# Designing a nanobody against BTBD19

The target is human BTB/POZ domain-containing protein 19 (BTBD19).

Target sequence: MEPLGLVVHGKAEPFSAALRSLVNNPRYSDVCFVVGQERQEVFAHRCLLACRCNFFQRLLGTEPGPGVPSPVVLSTVPTEAFLAVLEFLYTNSVKLYRHSVLEVLTAAVEYGLEELRELCLQFVVKVLDVDLVCEALQVAVTFGLGQLQERCVAFIEAHSQEALRTRGFLELSAAALLPLLRSDKLCVDEAELVRAARSWARVGAAVLERPVAEVAAPVVKELRLALLAPAELSALEEQNRQEPLIPVEQIVEAWKCHALRRGDEARGAPCRRRRGTLPREHHRFLDLSFK

Starting nanobody, numbered sequentially along the chain: EVQLVESGGGLVQAGGSLRLFCAASGFTVSSNYMAWLRQAPGKRREWVALIYSGGSTDYADSVKDRFTISRDNAKNTVSLQMNSLKPEDTAIYFCAKRGYSFKYGTYDYWGQGTQVTVSS

In silico complex, binder last:
Amino acid sequence: MEPLGLVVHGKAEPFSAALRSLVNNPRYSDVCFVVGQERQEVFAHRCLLACRCNFFQRLLGTEPGPGVPSPVVLSTVPTEAFLAVLEFLYTNSVKLYRHSVLEVLTAAVEYGLEELRELCLQFVVKVLDVDLVCEALQVAVTFGLGQLQERCVAFIEAHSQEALRTRGFLELSAAALLPLLRSDKLCVDEAELVRAARSWARVGAAVLERPVAEVAAPVVKELRLALLAPAELSALEEQNRQEPLIPVEQIVEAWKCHALRRGDEARGAPCRRRRGTLPREHHRFLDLSFK
Amino acid sequence: EVQLVESGGGLVQAGGSLRLFCAASGFTVSSNYMAWLRQAPGKRREWVALIYSGGSTDYADSVKDRFTISRDNAKNTVSLQMNSLKPEDTAIYFCAKRGYSFKYGTYDYWGQGTQVTVSS
């Protein structure tokens, strides 16, 4: 019986190591990138990039220009993340690290590298902790990564007090903060959540050079002021006079809930307790309003 | 005004230890991500260690289990304990602060660096 032919395989590691040796290696290179804010030169090989990635196929074209090619500027990607992308394209593998995985994920999304994107997502979930979760949430919201967003929200719901005190929390966009403020599962009392929102708005105000109230405007309606006791509302009014955060109308609605002994039925959410809401005497009136 | 001043570099024999310090002013180290990077002669600057605002840490593979990043919030300093030093650890070591941004891996302030030389 005549053989039909057999596919045989060499050892994968020596093959991968040879290609890895070409990453950022001017030897045989035919394109140079200027990468990141540090403007780091990175040497690469067009055939490997174009055959593995449609983004680079379109960016580089099918032919080099005449003479010495001009460097290609990629100012928005950090060098470490770009080198990780190159290693993946050259060897179909890359080592991921907690400190840079979100940058690699961002590059994978922007360059249309779906397999690398999924591998980065799996790694982010595996290494998710209180120090990473808010930054991961921000990336998930920015790129519409629904599964990662759900995982980050669930993690923050389980570790609410720790997460709210992180630098990553203070750096969230309003769009990323909204899913958190809408959650009934946060394990934090509403008085503390108001304080966290003020801290968040202060950082945004300082960075964006805008008033605190203007930074907070997209998110403050999600604060459930009816859950605060009268003394807490009074303290909030005093703080709001000195540093406006919350529109007076919203504070007035909370006082109306106390005065009328009922929740805000028009919104459905403003009086609903969260997992971490500490009990207050007036909350029994709010429960009656849930009908 | 943000300033970062490194100290503690020097000459040490292989297998020895050294502790680097970074004095920060103009911001609070505990509210920021702080890092150590190094640049060996003729090589690119590479990341060595990171301490997050919440206190967790990450290390480059080449230094893991030998180096320890820590901070003293009362003194507003960051330090790098370097044990079991090797000649390949010879470099200028930089302390860096991560800026406010959704762009990870960006450092907005750097120290001048401190030289560490490990003799064989």

All structures and binding outcomes here are computed predictions, not laboratory measurements.

## Step 1

Suppose only improvements are worth keeping. Do the binder mutations S to N at position 101, K to R at 103 and Y to H at 109 qualify?

Result: They don't; predicted binding is flat. In the binder's CDR3 loop, R103 gains a salt bridge to target E110 and rests against target T106, whereas K103 has no stable partner. Binder Y104 loses its packing against target L102 and E103, which may offset this. Positions 101 and 109 make little or no contact either way. The starting design remains the incumbent.

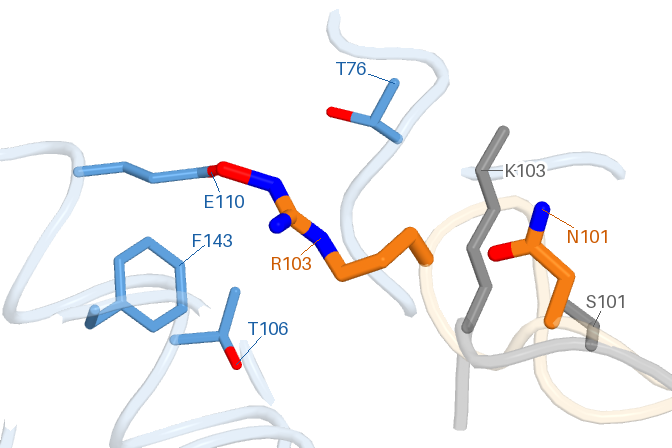
K to R at 103 and S to N at 101, with target T76, T106, E110 and F143; old side chains are gray, new ones orange and target residues blue. These views use one predicted model apiece and draw its polar contacts as dashes; the text follows the consensus of the predictions, so the two can differ.

## Step 2

With L to Y at position 50, K to R at 103 and Y to H at 109, does the binder become less sticky?

Result: No, it is predicted to be about equally sticky. Binder Y50 lies against target H99, which the smaller leucine only grazes, and binder R103 again pairs with target E110. However, binder T57 and D61 lose their hydrogen bonds to target R98 and Y97, respectively. The incumbent stays.

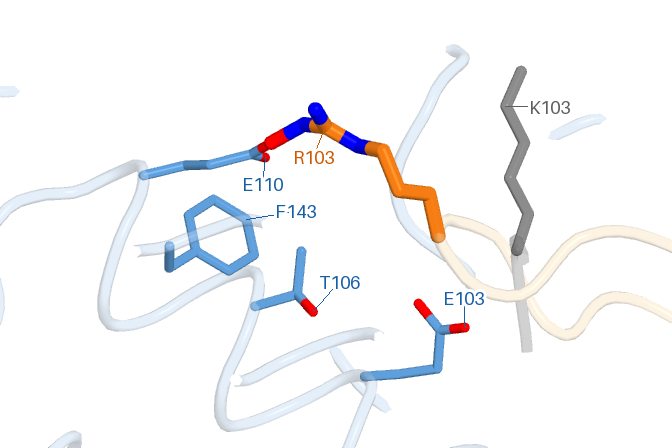
K to R at 103, with target E103, T106, E110 and F143.

## Step 3

S to D at position 31, K to R at 103 and Y to H at 109: gain, loss or wash?

Result: A predicted wash, so nothing carries forward. Binder position 31, in CDR1, only brushes target R167 with either side chain. Binder R103 reaches target E103, E110 and T142, while binder Y104 loses its packing. The recurring salt bridge to target E110 brings no net benefit in these combinations.

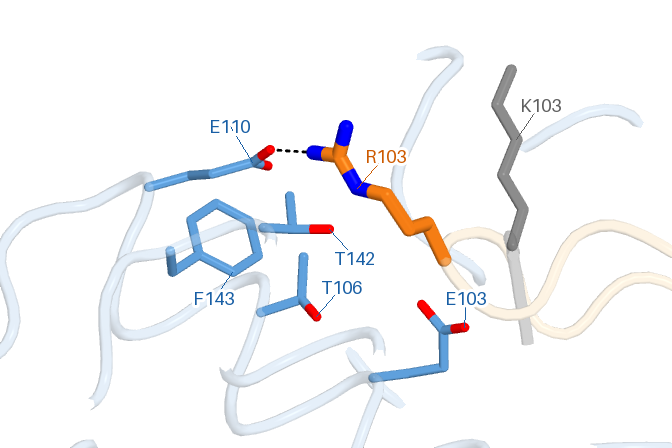
K to R at 103, with target E103, T106, E110, T142 and F143.

## Step 4

Do S to K at position 101 and K to T at 103 count as an improvement?

Result: They do; predicted binding goes up, and this becomes the incumbent. The contacts do not explain why. Binder K101, like the serine, only skims target E171, and binder T103, like the lysine, has no lasting partner. Binder Y104 shifts from target L102 and E103 to target T76.

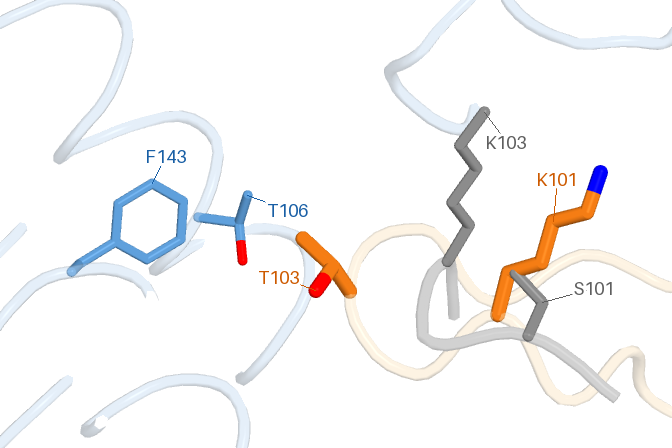
S to K at 101 and K to T at 103, with target T106 and F143.

## Step 5

Does the binder lose grip with S to N at position 56, Y to N at 100, T to S at 103 and G to T at 105?

Result: Yes, predicted binding is far weaker, and the incumbent stays. The variant has no reliably modelled position on the target. In the incumbent, binder S56 hydrogen-bonds to target R98 and D131, and binder Y100 lies against target R167 and E171. Losing that compact hydroxyl group or that broad ring could be costly, but the four mutations cannot be separated.

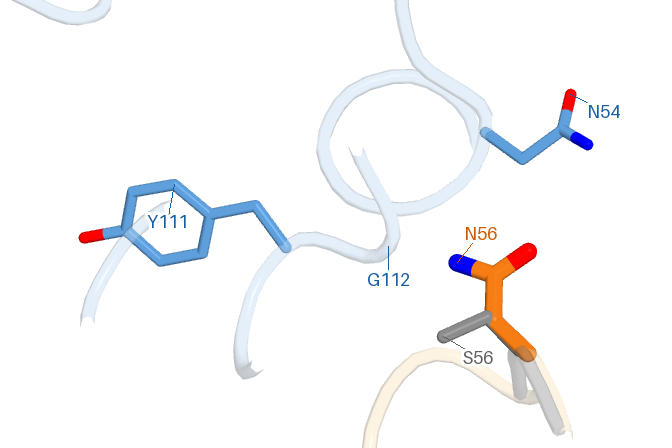
S to N at 56, with the old binder laid onto the new pose beside target N54, Y111 and G112.

## Step 6

S to K at position 53, S to H at 56, R to H at 98 and T to Y at 106: gain, loss or wash?

Result: A large predicted loss, with no trustworthy placement of the binder, so none is kept. The incumbent's S53 hydrogen-bonds to the backbone of target R167, and its S56 to target R98 and D131, while its R98 and T106 make only glancing contact. Bulkier residues may not fit where those CDR2 serines sit, though no single mutation can be blamed.

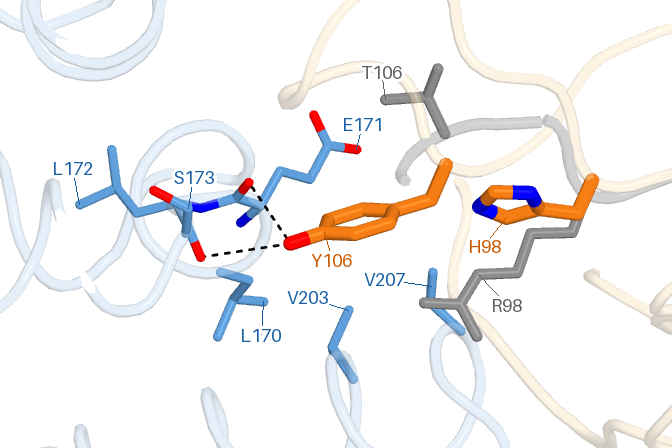
T to Y at 106 and R to H at 98, with the old binder laid onto the new pose beside target L170, E171, V203 and V207.

## Step 7

Is a variant with K to Y at position 101, F to S at 102, T to R at 103 and Y to H at 109 worth keeping?

Result: It is; predicted binding rises sharply, making it the incumbent. Where the lysine hardly engages, binder Y101 settles against target E171, V203 and V207, and its backbone hydrogen-bonds to that glutamate. An aromatic ring plausibly suits the two nonpolar valines on this helix. Binder R103 adds a salt bridge, this time to target E103, while binder S102 and H109 have no stable contacts. The gain belongs to the four mutations together.

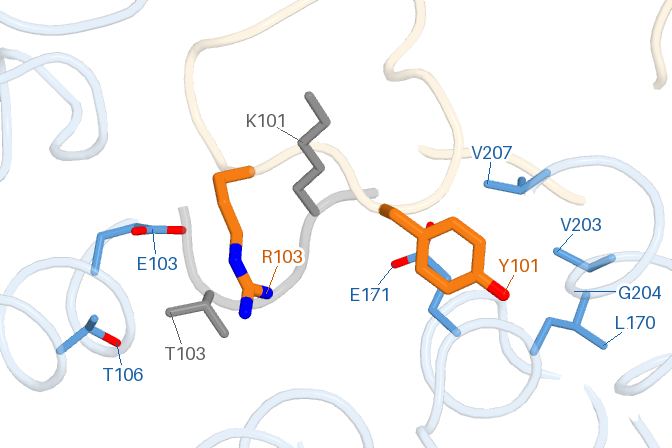
K to Y at 101 and T to R at 103, with target E103, E171, V203 and V207.

## Step 8

Do S to D at position 31 and G to N at 105 make the binder less sticky?

Result: No, modelled binding is about the same, and the incumbent holds. Binder D31 forms no salt bridge with target R167 despite their opposite charges. Binder N105 gives up only the glycine's faint contact with target E38, so both positions appear peripheral.

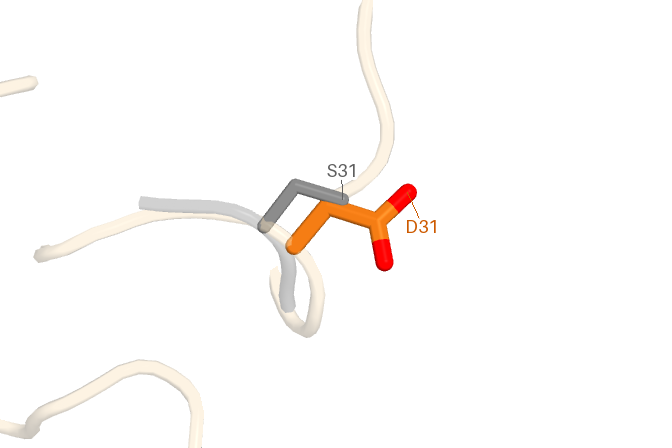
S to D at 31, with no target residue near enough to draw.

## Step 9

S to N at position 53 and G to R at 55: gain, loss or wash?

Result: A predicted loss, and both are dropped. Binder N53 keeps the hydrogen bond to the backbone of target R167 and adds contacts with target R165 and T166. Binder R55 retains the glycine's backbone bond to target D131, but its side chain finds no partner. The contacts do not account for the decline; perhaps this CDR2 turn accommodates small residues more easily.

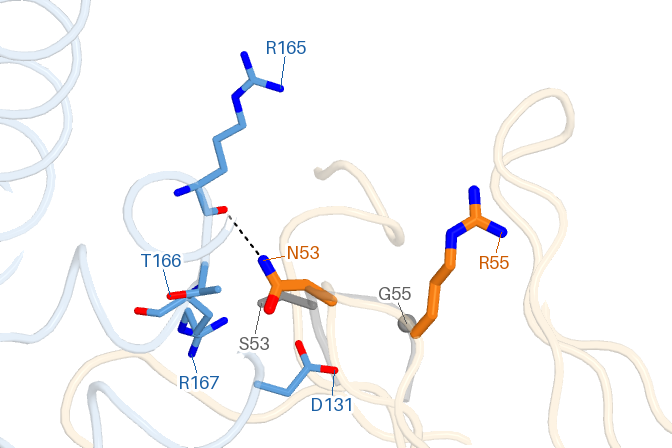
S to N at 53 and G to R at 55, with target D131, R165, T166 and R167.

## Step 10

Do S to D at position 31 and S to F at 102 earn a place in the design?

Result: They don't; computed binding is flat. Binder D31 stays at the fringe of target R167, and the restored F102, like the serine, holds no contact. The salt bridge from binder R103 to target E103 disappears as contacts form elsewhere, suggesting that it is replaceable.

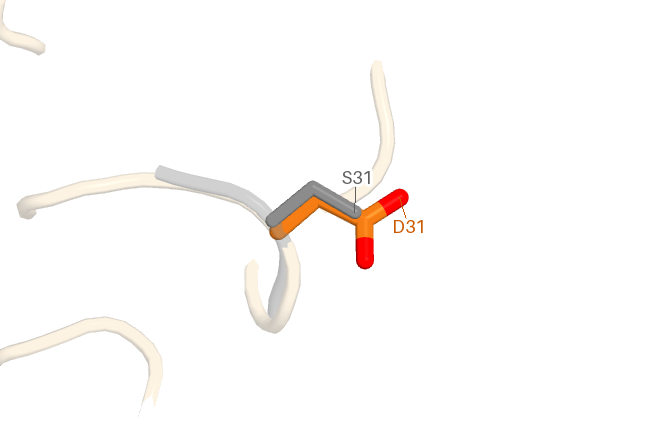
S to D at 31, with no target residue within drawing distance.

## Step 11

With S to D at position 31 and Y to F at 107, does the binder's hold weaken?

Result: Yes, it is predicted to weaken, so the incumbent stands. Binder D31 still only grazes target R167, and neither ring at binder position 107 steadily touches the target. Elsewhere, binder G55 and Y104 lose hydrogen bonds to target D131 and E80, respectively, although others form. The tyrosine hydroxyl might help shape CDR3, but the contacts offer no direct explanation.

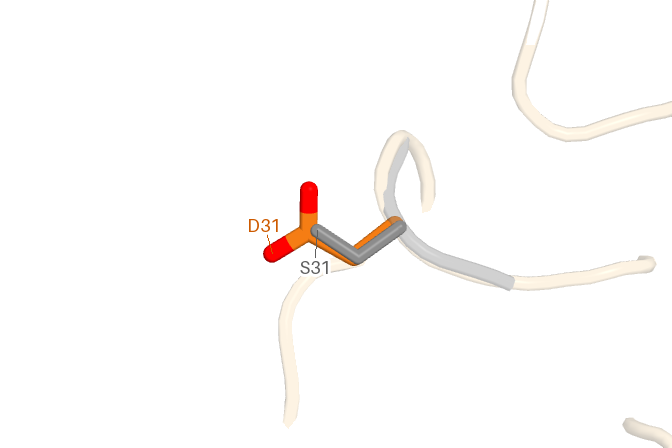
S to D at 31, with no target residue close enough to show.

## Step 12

S to D at position 31 and Y to W at 104: gain, loss or wash?

Result: A slight predicted gain, and both join the incumbent. Binder Y104 contacts target E80, H99 and S100. The tryptophan keeps a hydrogen bond to target E80 and packs against target P78, H99 and E103, while its backbone bonds to the last of these. Its larger ring system still donates a hydrogen bond, which may suit this partly polar patch. Binder D31 remains marginal, but neither mutation is tested alone.

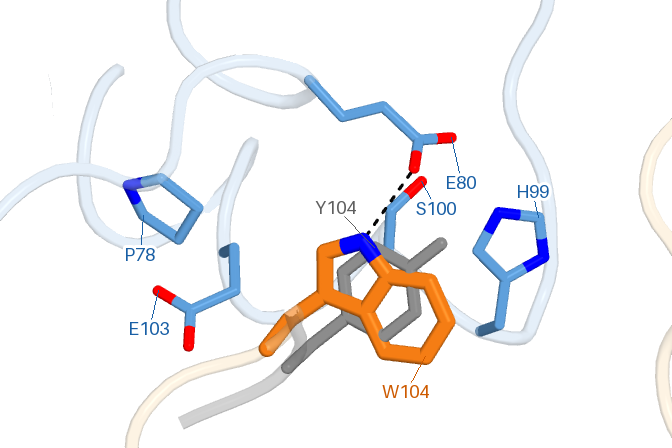
Y to W at 104, with target P78, E80, H99, S100 and E103.

## Step 13

Do Y to E at position 33 and Y to K at 100 make the cut?

Result: They don't; predicted binding goes down. Binder Y33 hydrogen-bonds to target E135 and lies against it and target R167, whereas the glutamate merely brushes the arginine. Binder Y100 covers target R167, E171 and V203, which the lysine scarcely touches. Nearby opposite charges seem a poor substitute for aromatic packing here.

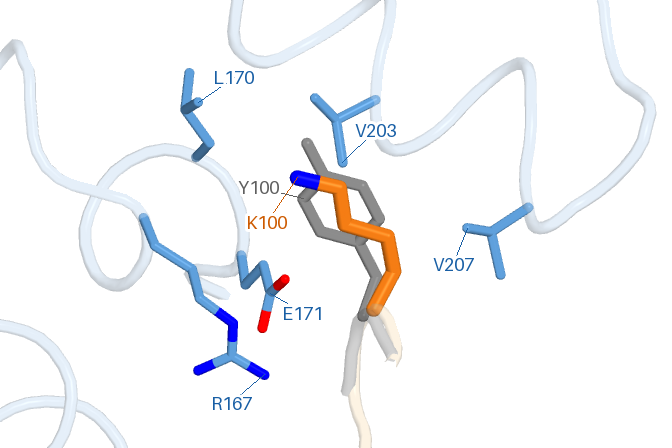
Y to K at 100, with target R167, L170, E171, V203 and V207.

## Step 14

With Y to H at position 33 and R to H at 103, is the binder less sticky?

Result: Yes, it is expected to be less sticky, and neither is kept. Binder H33 preserves the hydrogen bond to target E135 but no longer packs against it. Binder H103 trades the salt bridge with target E103 for a hydrogen bond. Since step 10 loses that bridge at no net cost, the smaller ring at 33 may matter, though the two mutations are not separated.

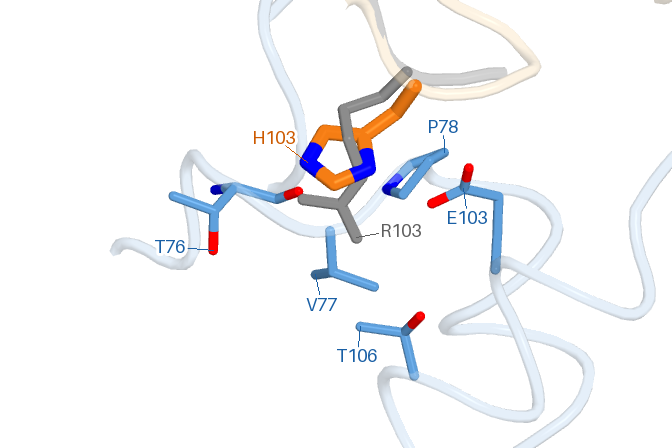
R to H at 103, with target T76, V77, P78, E103 and T106.

## The best design and what the target favors

The best design comes from step 12 and is predicted to bind far better than the start, with a confidently modelled interface. Relative to the start, it carries S to D at 31, S to Y at 101, F to S at 102, K to R at 103, Y to W at 104 and Y to H at 109.

Final sequence: EVQLVESGGGLVQAGGSLRLFCAASGFTVSDNYMAWLRQAPGKRREWVALIYSGGSTDYADSVKDRFTISRDNAKNTVSLQMNSLKPEDTAIYFCAKRGYYSRWGTYDHWGQGTQVTVSS

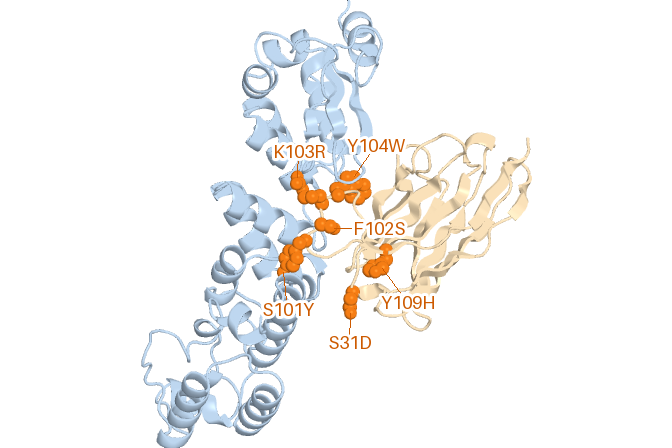
The whole final complex, with the target pale blue, the binder pale orange and side chains that differ from the start as orange spheres.

The predictions favor aromatic binder residues at four sites: Y33 against target E135 and R167, Y100 against target R167 and E171, Y101 against target V203 and V207, and W104 among target P78, E80, H99 and E103. They also favor keeping the binder's small S53, G54, G55 and S56, which together hydrogen-bond to target R167, D131 and R98.

Complementary charges complete the modelled interface: binder D58, D61, R98 and R103 pair with target R98, K95, E135 and E103, respectively. Binder positions 31, 102 and 109 contribute little direct contact.

Although every mutation is tried in combination, the predictions argue against enlarging binder positions 53, 55 and 56, replacing the tyrosines at 33 and 100 with smaller or charged residues, and possibly removing the hydroxyl at 107. Reaching target E110 with an extra salt bridge shows no predicted advantage.